The target was a putative regulatory protein from Streptomyces.

Target sequence: MSEDALTRTINGRLERQAVLYDNAKSLRFIITEPVLRWRIVQPQMMAAQLDRIVSISRLSHVDIRIVPLRVQQHDIANHAFVIRDDRMVTVETVHAEVVVTDPRDVSLYVDKFEGFERAALAGDEMRNLIESIRNDFLREQETG

Starting nanobody, numbered sequentially along the chain: EVQLVESGGGLVQAGGSLRLSCVASGIIVSKSLLAWYRQPPGNERDWVATIFKGDTSVADSVKGRFTVSRDNAKNTLYLQMNSLEPEDTATYYCWDIDNNIWGQGTLVTVSS

Predicted starting complex, target first:
């Protein structure tokens, strides 16, 4: 039947730890650079969150890619979403979770994800960008 | 309360070996996302290795020389360091990634 589950997430929450513990699943994350810079906690906690992302990116079942600010983009993400096995999309809004299962609608999300995936930094380039942002936060703590 | 305590550091000559230990409490090592980091003198912390269940990954600079393992009965994470080089001199930390808890570190000095 199904051997592997594939979950593709754009700008979703990595703090949802349960999926990381199922290393039989393939997890693909795209994060846009503004999300990494959006400070909802103090600079040292921002730096810790960024270090965590780098560490998670080293797991063999996890692929993390970053869409950088410096490169012109030809699409917008609109909102965060999670695609599960190319059959279901979930969107967490302020008031509710929206579930999309119509194959035509799901394919729109898949196409959008793949477009961003091709444009995003991966591997060491991705980690170098995250570490640069983390170091910016650490410098704020030193001068603050 | 999660607590990590590193030990096993010391002075060793280049080419030598050392095994670091990270004894954990408040978590189950075999079910946790854990990492080894090191901080060379005057530099930032560098990633060394990550372990989650049977999935391990090591930095290219130590691949083939360092190995991560664990002892579930002792709830302990290990870092076996072989063929040590002066560039491996650093304070080594274990890190519980999900809880964001670091140990106090253990100093490794590799003399030439």
């Amino acid at each position: 039947m199904s051997e592997d589950a594939l979950t593709r997430t754009i700008n979703g929450r990595l703090e949802r730890q349960a999926v990381l513990y199922d290393n039989a699943k393939s997890l693909r994350f795209i994060i846009t650079e503004p999300v990494l810079r959006w400070r909802i906690v103090q600079p040292q906690m921002m730096a810790a969150q960024l270090d965590r992302i780098v560490s998670i990116s080293r797991l063999s079942h996890v692929d993390i890619r970053i869409v950088p600010l410096r490169v012109q983009q030809h699409d917008i993400a609109n909102h965060a979403f999670v695609i599960r096995d190319d059959r279901m999309v979930t969107v967490e809004t302020v008031h509710a979770e929206v579930v999309v299962t119509d194959p035509r609608d799901v394919s729109l999300y898949v196409d959008k994800f793949e477009g961003f995936e091709r444009a995003a930094l991966a591997g060491d380039e991705m980690r170098n960008l995250i570490e640069s942002i983390r170091n910016d936060f650490l410098r704020e703590q030193e001068t603050g | 309360e999660v607590q990590l305590v590193e030990s096993g550091g010391g002075l060793v000559q280049a080419g030598g070996s050392l095994r670091l230990s990270c004894v954990a409490s408040g978590i189950i090592v075999s079910k946790s996302l854990l990492a080894w980091y090191r901080q060379p003198p005057g530099n930032e912390r560098d990633w060394v290795a990550t372990i989650f269940k049977g999935d391990t990954s090591v930095a290219d600079s130590v691949k083939g020389r360092f190995t991560v393992s664990r002892d579930n009965a002792k709830n302990t994470l290990y870092l076996q360091m072989n063929s040590l080089e002066p560039e491996d001199t650093a304070t080594y930390y274990c890190w519980d990634i999900d809880n964001n808890i670091w140990g106090q570190g253990t100093l490794v000095t590799v003399s030439s």

All structures and effects described here were computed rather than measured, and real binding may differ.

The first trial, D55Q, was predicted to disfavor complex formation. In the starting binder, Asp55 of CDR2 hydrogen-bonded to Ser60 in a target loop, engaging both its backbone and its side chain. With glutamine, the binder could not be placed reliably on the target. The longer, neutral side chain may have suited those bonds poorly, and the starting design remained the incumbent.

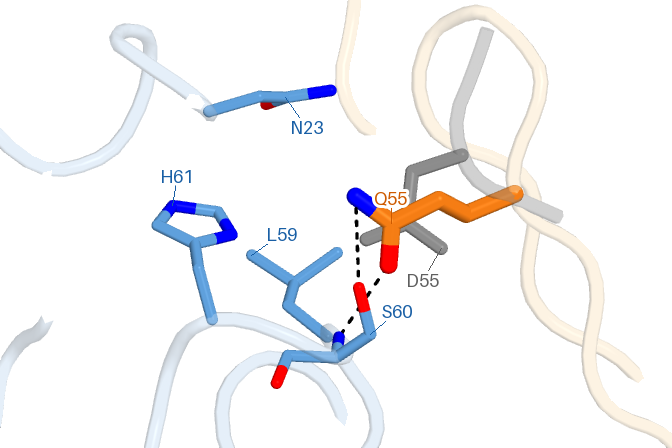
D55Q, with the old side chain in gray, the new one in orange, and target residues Asn23, Leu59, Ser60 and His61 in blue. The close-ups each come from a single predicted structure, whose polar contacts are dashed; the text follows the consensus of the predictions, so the two can differ.

Carrying I97Y, the binder in the second trial formed a far weaker predicted interaction than the incumbent. Ile97 of CDR3 had rested against the target's helical residues Arg52 and Ser55, whereas the tyrosine variant had no dependable binding geometry. A large ring probably could not be accommodated where the compact, branched side chain had sat. Isoleucine was kept.

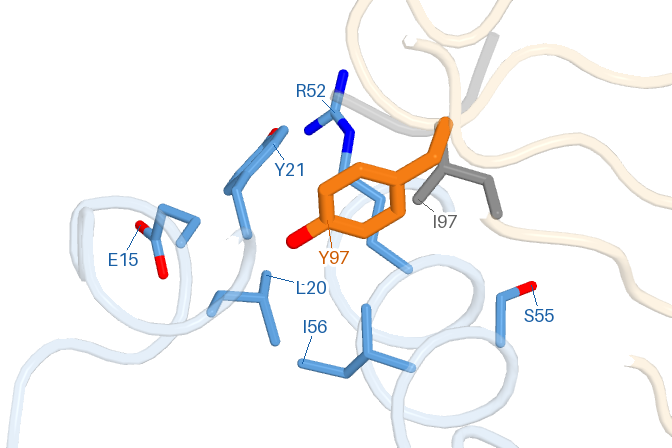
I97Y with nearby target residues, including Tyr21, Arg52, Ser55 and Ile56.

In the third trial, N100G appeared to impair modelled binding. Asn100 of CDR3 had lain against the target's Ala48, and without its side chain the arrangement of the complex became uncertain. Glycine both removes contact surface and loosens the backbone, and either could have been responsible. The mutation was dropped.

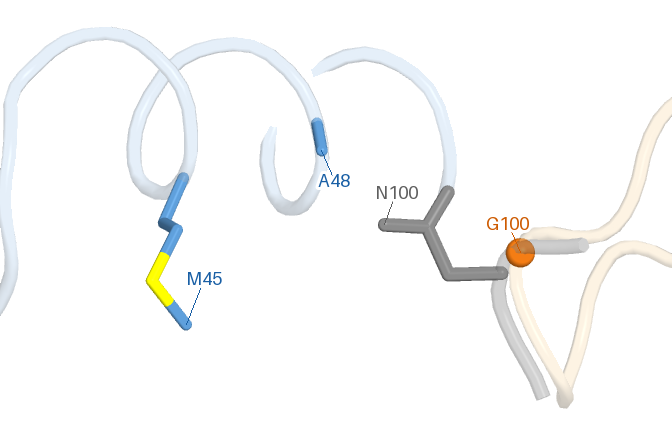
N100G beside target residues Met45 and Ala48.

Relative to the incumbent, T50E made the predicted interaction stronger in the fourth trial. Thr50 of CDR2 had only grazed the target's Ser55, Arg58 and Leu59. Glutamate lay against the first two, forming a hydrogen bond with Ser55 and a salt bridge with Arg58, so its reach and negative charge plausibly explained the gain. Elsewhere, binder Asp98 settled against target Tyr21, while framework Asp60 came near the target's similarly charged Asp124. T50E was carried forward.

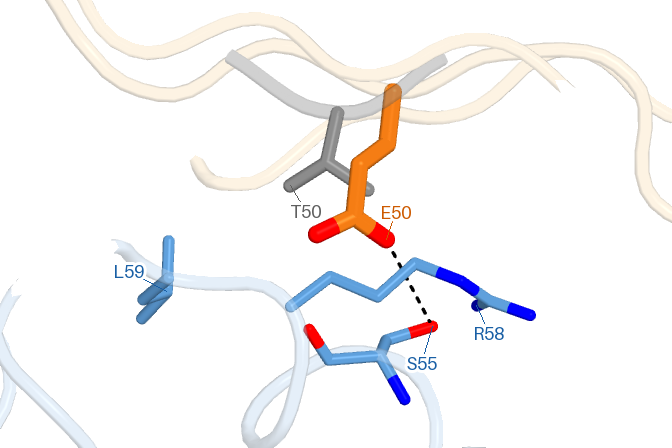
T50E with target residues Ser55, Arg58 and Leu59.

The fifth trial, D98N, counted as a loss for predicted binding. Asp98 of CDR3 had formed a salt bridge with the target's Arg52, besides touching and hydrogen-bonding to its Tyr21. Asparagine preserved the tyrosine contacts but offered Arg52 only a neutral hydrogen bond. Giving up the charge without adding surface probably cost more than was recovered by new contacts from binder Leu33 to target Leu59 and from binder Phe52 to target His61. Aspartate stayed.

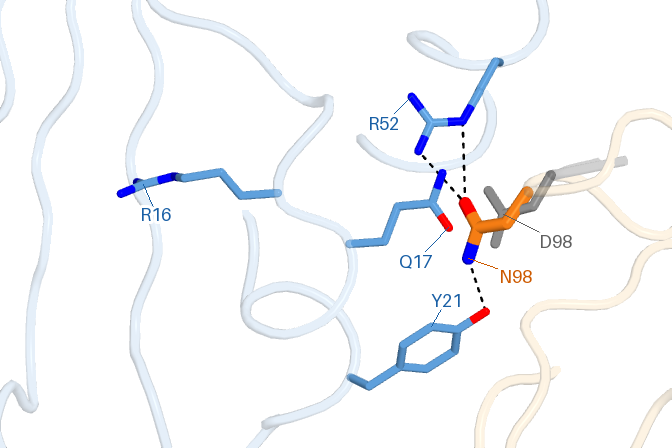
D98N among target residues Arg16, Gln17, Tyr21 and Arg52.

D98Q, in the sixth trial, was expected to disfavor complex formation. Glutamine still leaned on the target's Tyr21, but both the hydrogen bond to that residue and the salt bridge to Arg52 disappeared. Binder Leu33 gained contact with target Leu59, and framework residues Glu44 and Arg45 reached the target's Leu138 and Arg134, respectively. These additions apparently did not make up for the losses, and the incumbent stood.

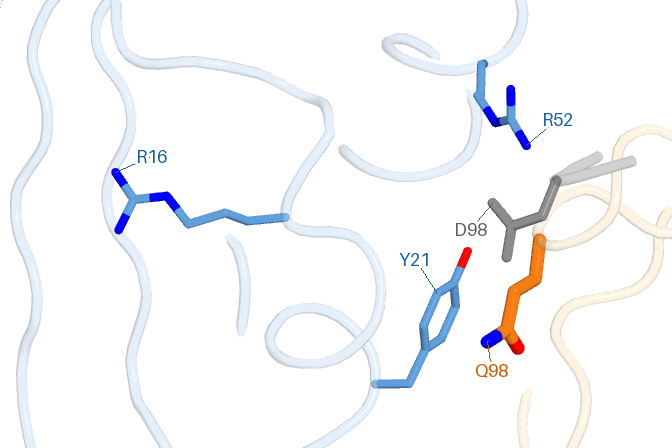
D98Q alongside target residues Arg16, Tyr21 and Arg52.

With L33F, the binder in the seventh trial formed a stronger computed interaction than the incumbent. Leu33 of CDR1 had made only glancing contact with the target, whereas phenylalanine pressed against its Ser55, Ile56 and Leu59. The broader ring seemed to fill a largely hydrophobic patch where helix gave way to loop. Binder Asp55 also gained contact with target Leu59, and the like-charge approach to target Asp124 vanished, although binder Asp98 no longer rested on target Tyr21. L33F joined T50E in the incumbent.

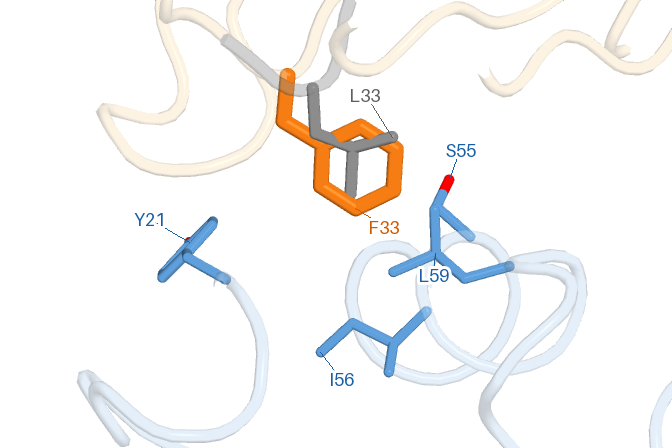
L33F with target residues Tyr21, Ser55, Ile56 and Leu59.

In the eighth trial, S57W appeared to have little effect on predicted binding. Ser57 of CDR2 had scarcely reached the target's Arg58, while tryptophan lay across Arg58 and Leu59 and hydrogen-bonded to the arginine's backbone. Further contacts arose with the target's Tyr21, Asp51 and Asn135. However, binder Asp55 lost its hydrogen bonds to target Ser60 and its contact with Leu59, which suggested that one set of interactions had been traded for another. Serine was retained.

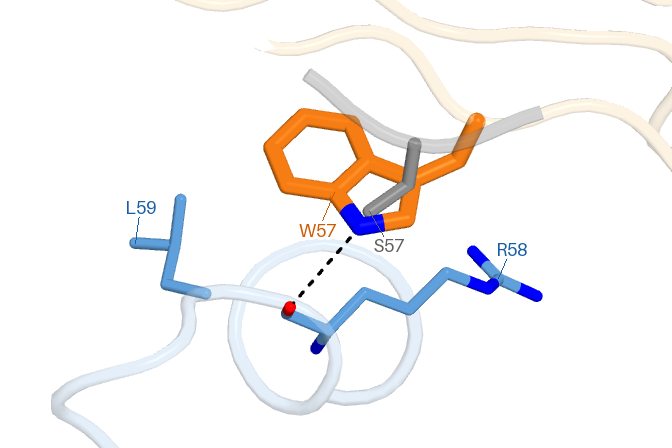
S57W beside target residues Arg58 and Leu59.

Compared with the incumbent, F33E made the modelled interaction far weaker in the ninth trial. The binder's Phe33 had covered the target's Ser55, Ile56 and Leu59, and no trustworthy complex emerged once it was replaced. Burying a carboxylate against nonpolar side chains strips it of water without supplying a partner, a likely reason why the glutamate that suited position 50 failed here. Phe33 remained.

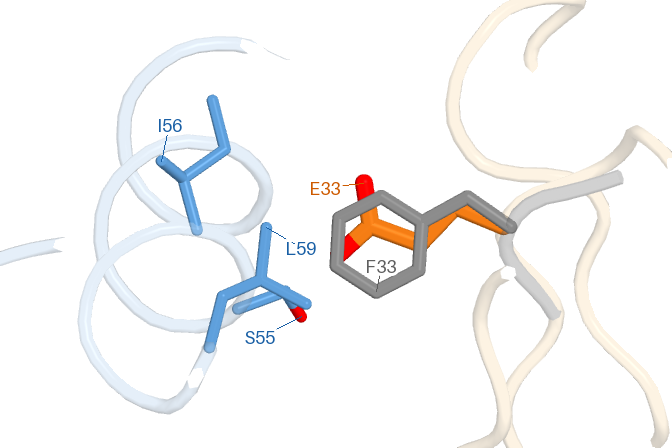
The F33E variant laid onto the earlier design's pose, with target residues Ser55, Ile56 and Leu59.

The tenth trial, N100L, amounted to a heavy loss for predicted binding. In the incumbent, Asn100 now only brushed the target's Met45 and Ala48. Leucine made closer contact with target Ala48 and Arg52, and the backbone of binder Ile97 gained a hydrogen bond to that arginine, while binder Lys53 lost its bond to the backbone of target Tyr21. These contacts did not explain so large a decline. The mutation was discarded.

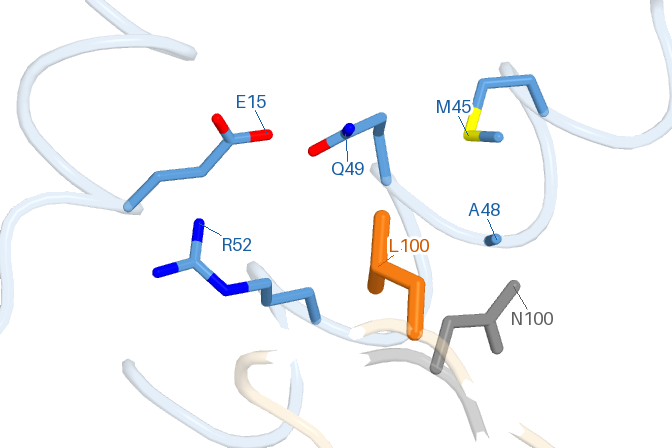
N100L among target residues Glu15, Met45, Ala48, Gln49 and Arg52.

N100Q, in the eleventh trial, was computed to disfavor complex formation. Unlike the loosely engaged asparagine, glutamine sat against the target's Ala48 and hydrogen-bonded to its backbone. Binder Asp98 regained its packing against target Tyr21, and binder Asp55 lost contact with target Leu59. Again the contacts gave no clear explanation. Since glycine, leucine and glutamine had all fared worse, Asn100, which was kept, may have mattered for the shape of CDR3.

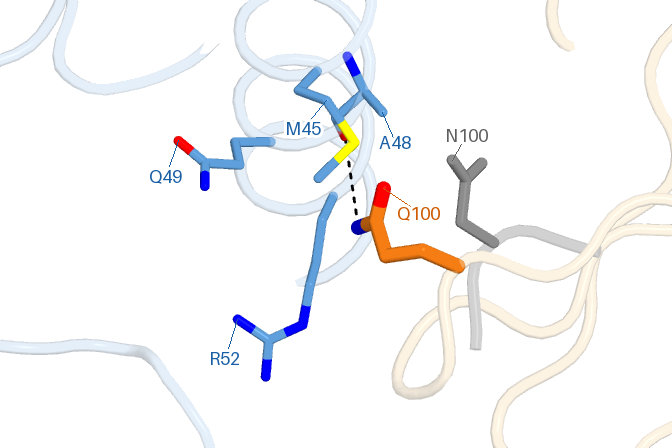
N100Q with target residues Met45, Ala48, Gln49 and Arg52.

Bearing I97R, the binder in the twelfth trial had a much weaker predicted interaction than the incumbent. Isoleucine's fit against the target's Arg52 and Ser55 gave way to an uncertain binding arrangement. Arginine would have brought a positive charge close to Arg52, but the similar result with neutral tyrosine suggested that size or shape also mattered. The incumbent was unchanged.

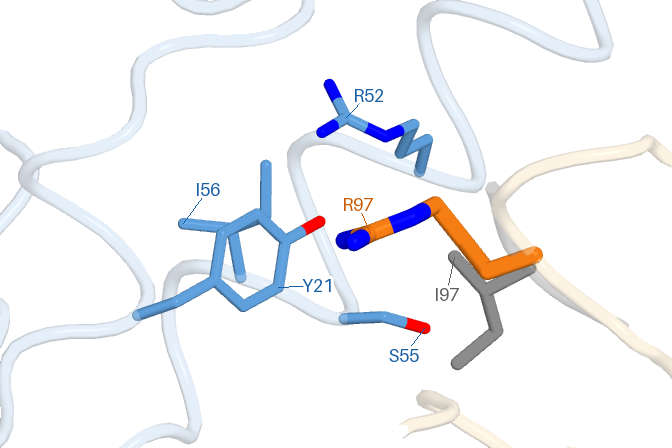
The I97R variant superimposed on the earlier design's pose, with target residues Tyr21, Arg52, Ser55 and Ile56.

In the thirteenth trial, W95Y seemed to leave modelled binding about the same. Trp95 of CDR3 had rested on the target's Asp51, whereas tyrosine made no persistent contact with the target, and binder Asp60 again approached target Asp124. The tryptophan's contact therefore probably contributed little. With no clear gain, the mutation was not adopted.

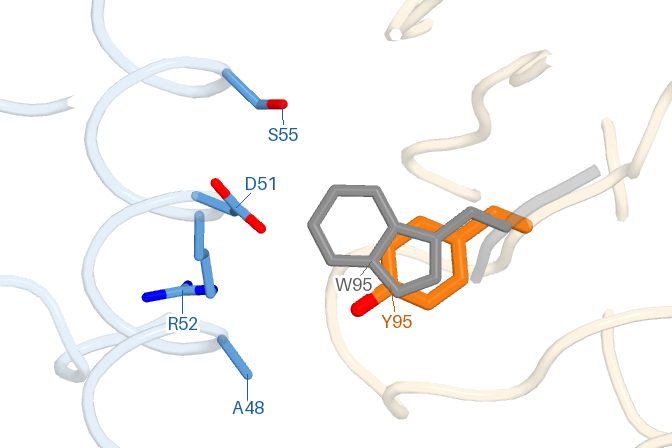
W95Y near target residues Ala48, Asp51, Arg52 and Ser55.

Relative to the incumbent, D98W strengthened the predicted interaction in the fourteenth trial. Tryptophan gave up the salt bridge to the target's Arg52 but spread across its helical residues Gln17, Leu20, Tyr21, Arg52 and Ile56. It retained a hydrogen bond to Tyr21 and bonded to Arg52 through its own backbone. The backbone of binder Lys31 also gained a hydrogen bond to target Tyr21, and binder Lys53 settled against target Tyr21 and Asn23, although binder Ile97 lost contact with target Ser55. Broad aromatic packing apparently more than repaid the lost charge, as neither asparagine nor glutamine had done. D98W was carried forward with T50E and L33F.

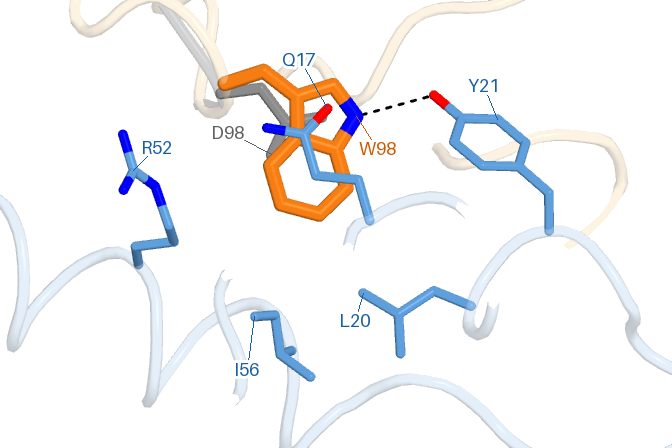
D98W among target residues Gln17, Leu20, Tyr21, Arg52 and Ile56.

The fifteenth trial, I97V, could be called neutral for predicted binding. Valine preserved isoleucine's packing against the target's Arg52 and the backbone hydrogen bond to it, and added contact with target Ser55, while binder Ser57 lost contact with target Arg58. The position thus seemed to tolerate a slightly smaller residue with the same branching. Isoleucine stayed in the incumbent.

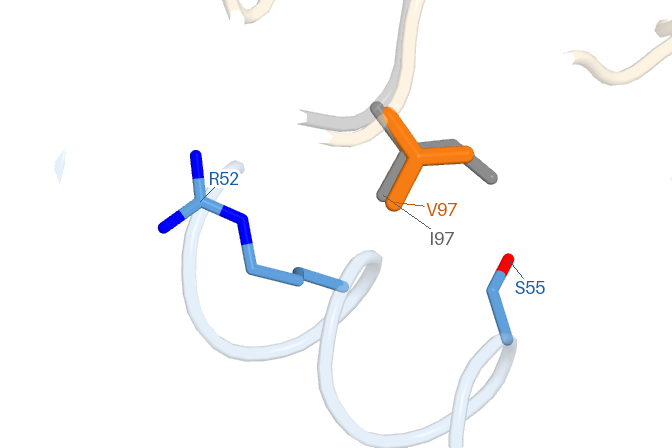
I97V beside target residues Arg52 and Ser55.

S57E, in the sixteenth trial, was predicted to disfavor complex formation. The incumbent's Ser57 now lay against the target's Arg58, but glutamate hardly touched that residue and formed no salt bridge. Binder Lys31 lost its hydrogen bond to target Tyr21, and binder Asp55 its packing against target Ser60, although the like-charge approach to target Asp124 also disappeared. With Arg58 already paired to binder Glu50, another carboxylate may have had little to offer. The mutation was rejected.

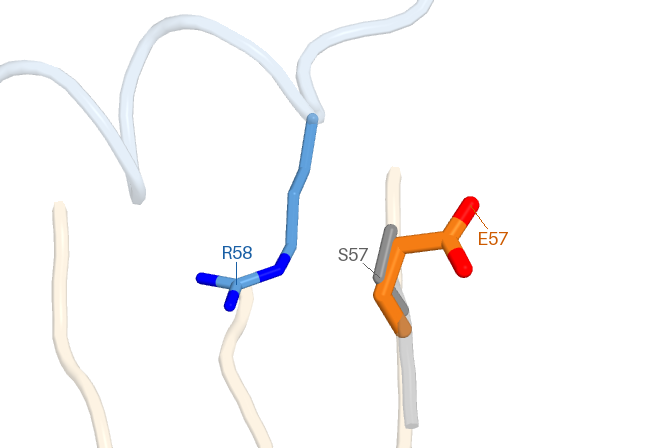
S57E with target residue Arg58.

The best design overall combined L33F, T50E and D98W. It was predicted to bind far better than the starting nanobody, and its interface was modelled with confidence.

Final sequence: EVQLVESGGGLVQAGGSLRLSCVASGIIVSKSFLAWYRQPPGNERDWVAEIFKGDTSVADSVKGRFTVSRDNAKNTLYLQMNSLEPEDTATYYCWDIWNNIWGQGTLVTVSS

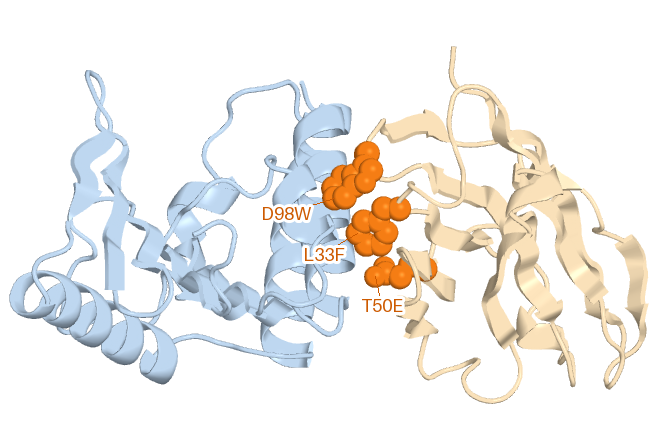
The whole final complex, with the target in pale blue, the binder in pale orange, and the side chains that differ from the start as orange spheres.

Against this target, the predictions favored two aromatic side chains and a well-placed acid. Phenylalanine at binder position 33 covered the target's Ser55, Ile56 and Leu59, tryptophan at 98 spanned the surface around its Tyr21 and Arg52, and glutamate at 50 engaged its Ser55 and Arg58. Around these, the predictions preferred a short aspartate at 55 for bonding to target Ser60, a compact branched residue at 97, and asparagine at 100. Binder Trp47, Phe52 and Lys53 supplied further contacts but were never varied, while position 95 accepted either tryptophan or tyrosine, and position 57 either serine or tryptophan.

The predictions argued against glutamate at binder positions 33 and 57, glutamine at 55, long or bulky residues at 97, and glycine, leucine or glutamine at 100. At 98, they disfavored neutral amides, which surrendered the salt bridge without providing broad packing in return.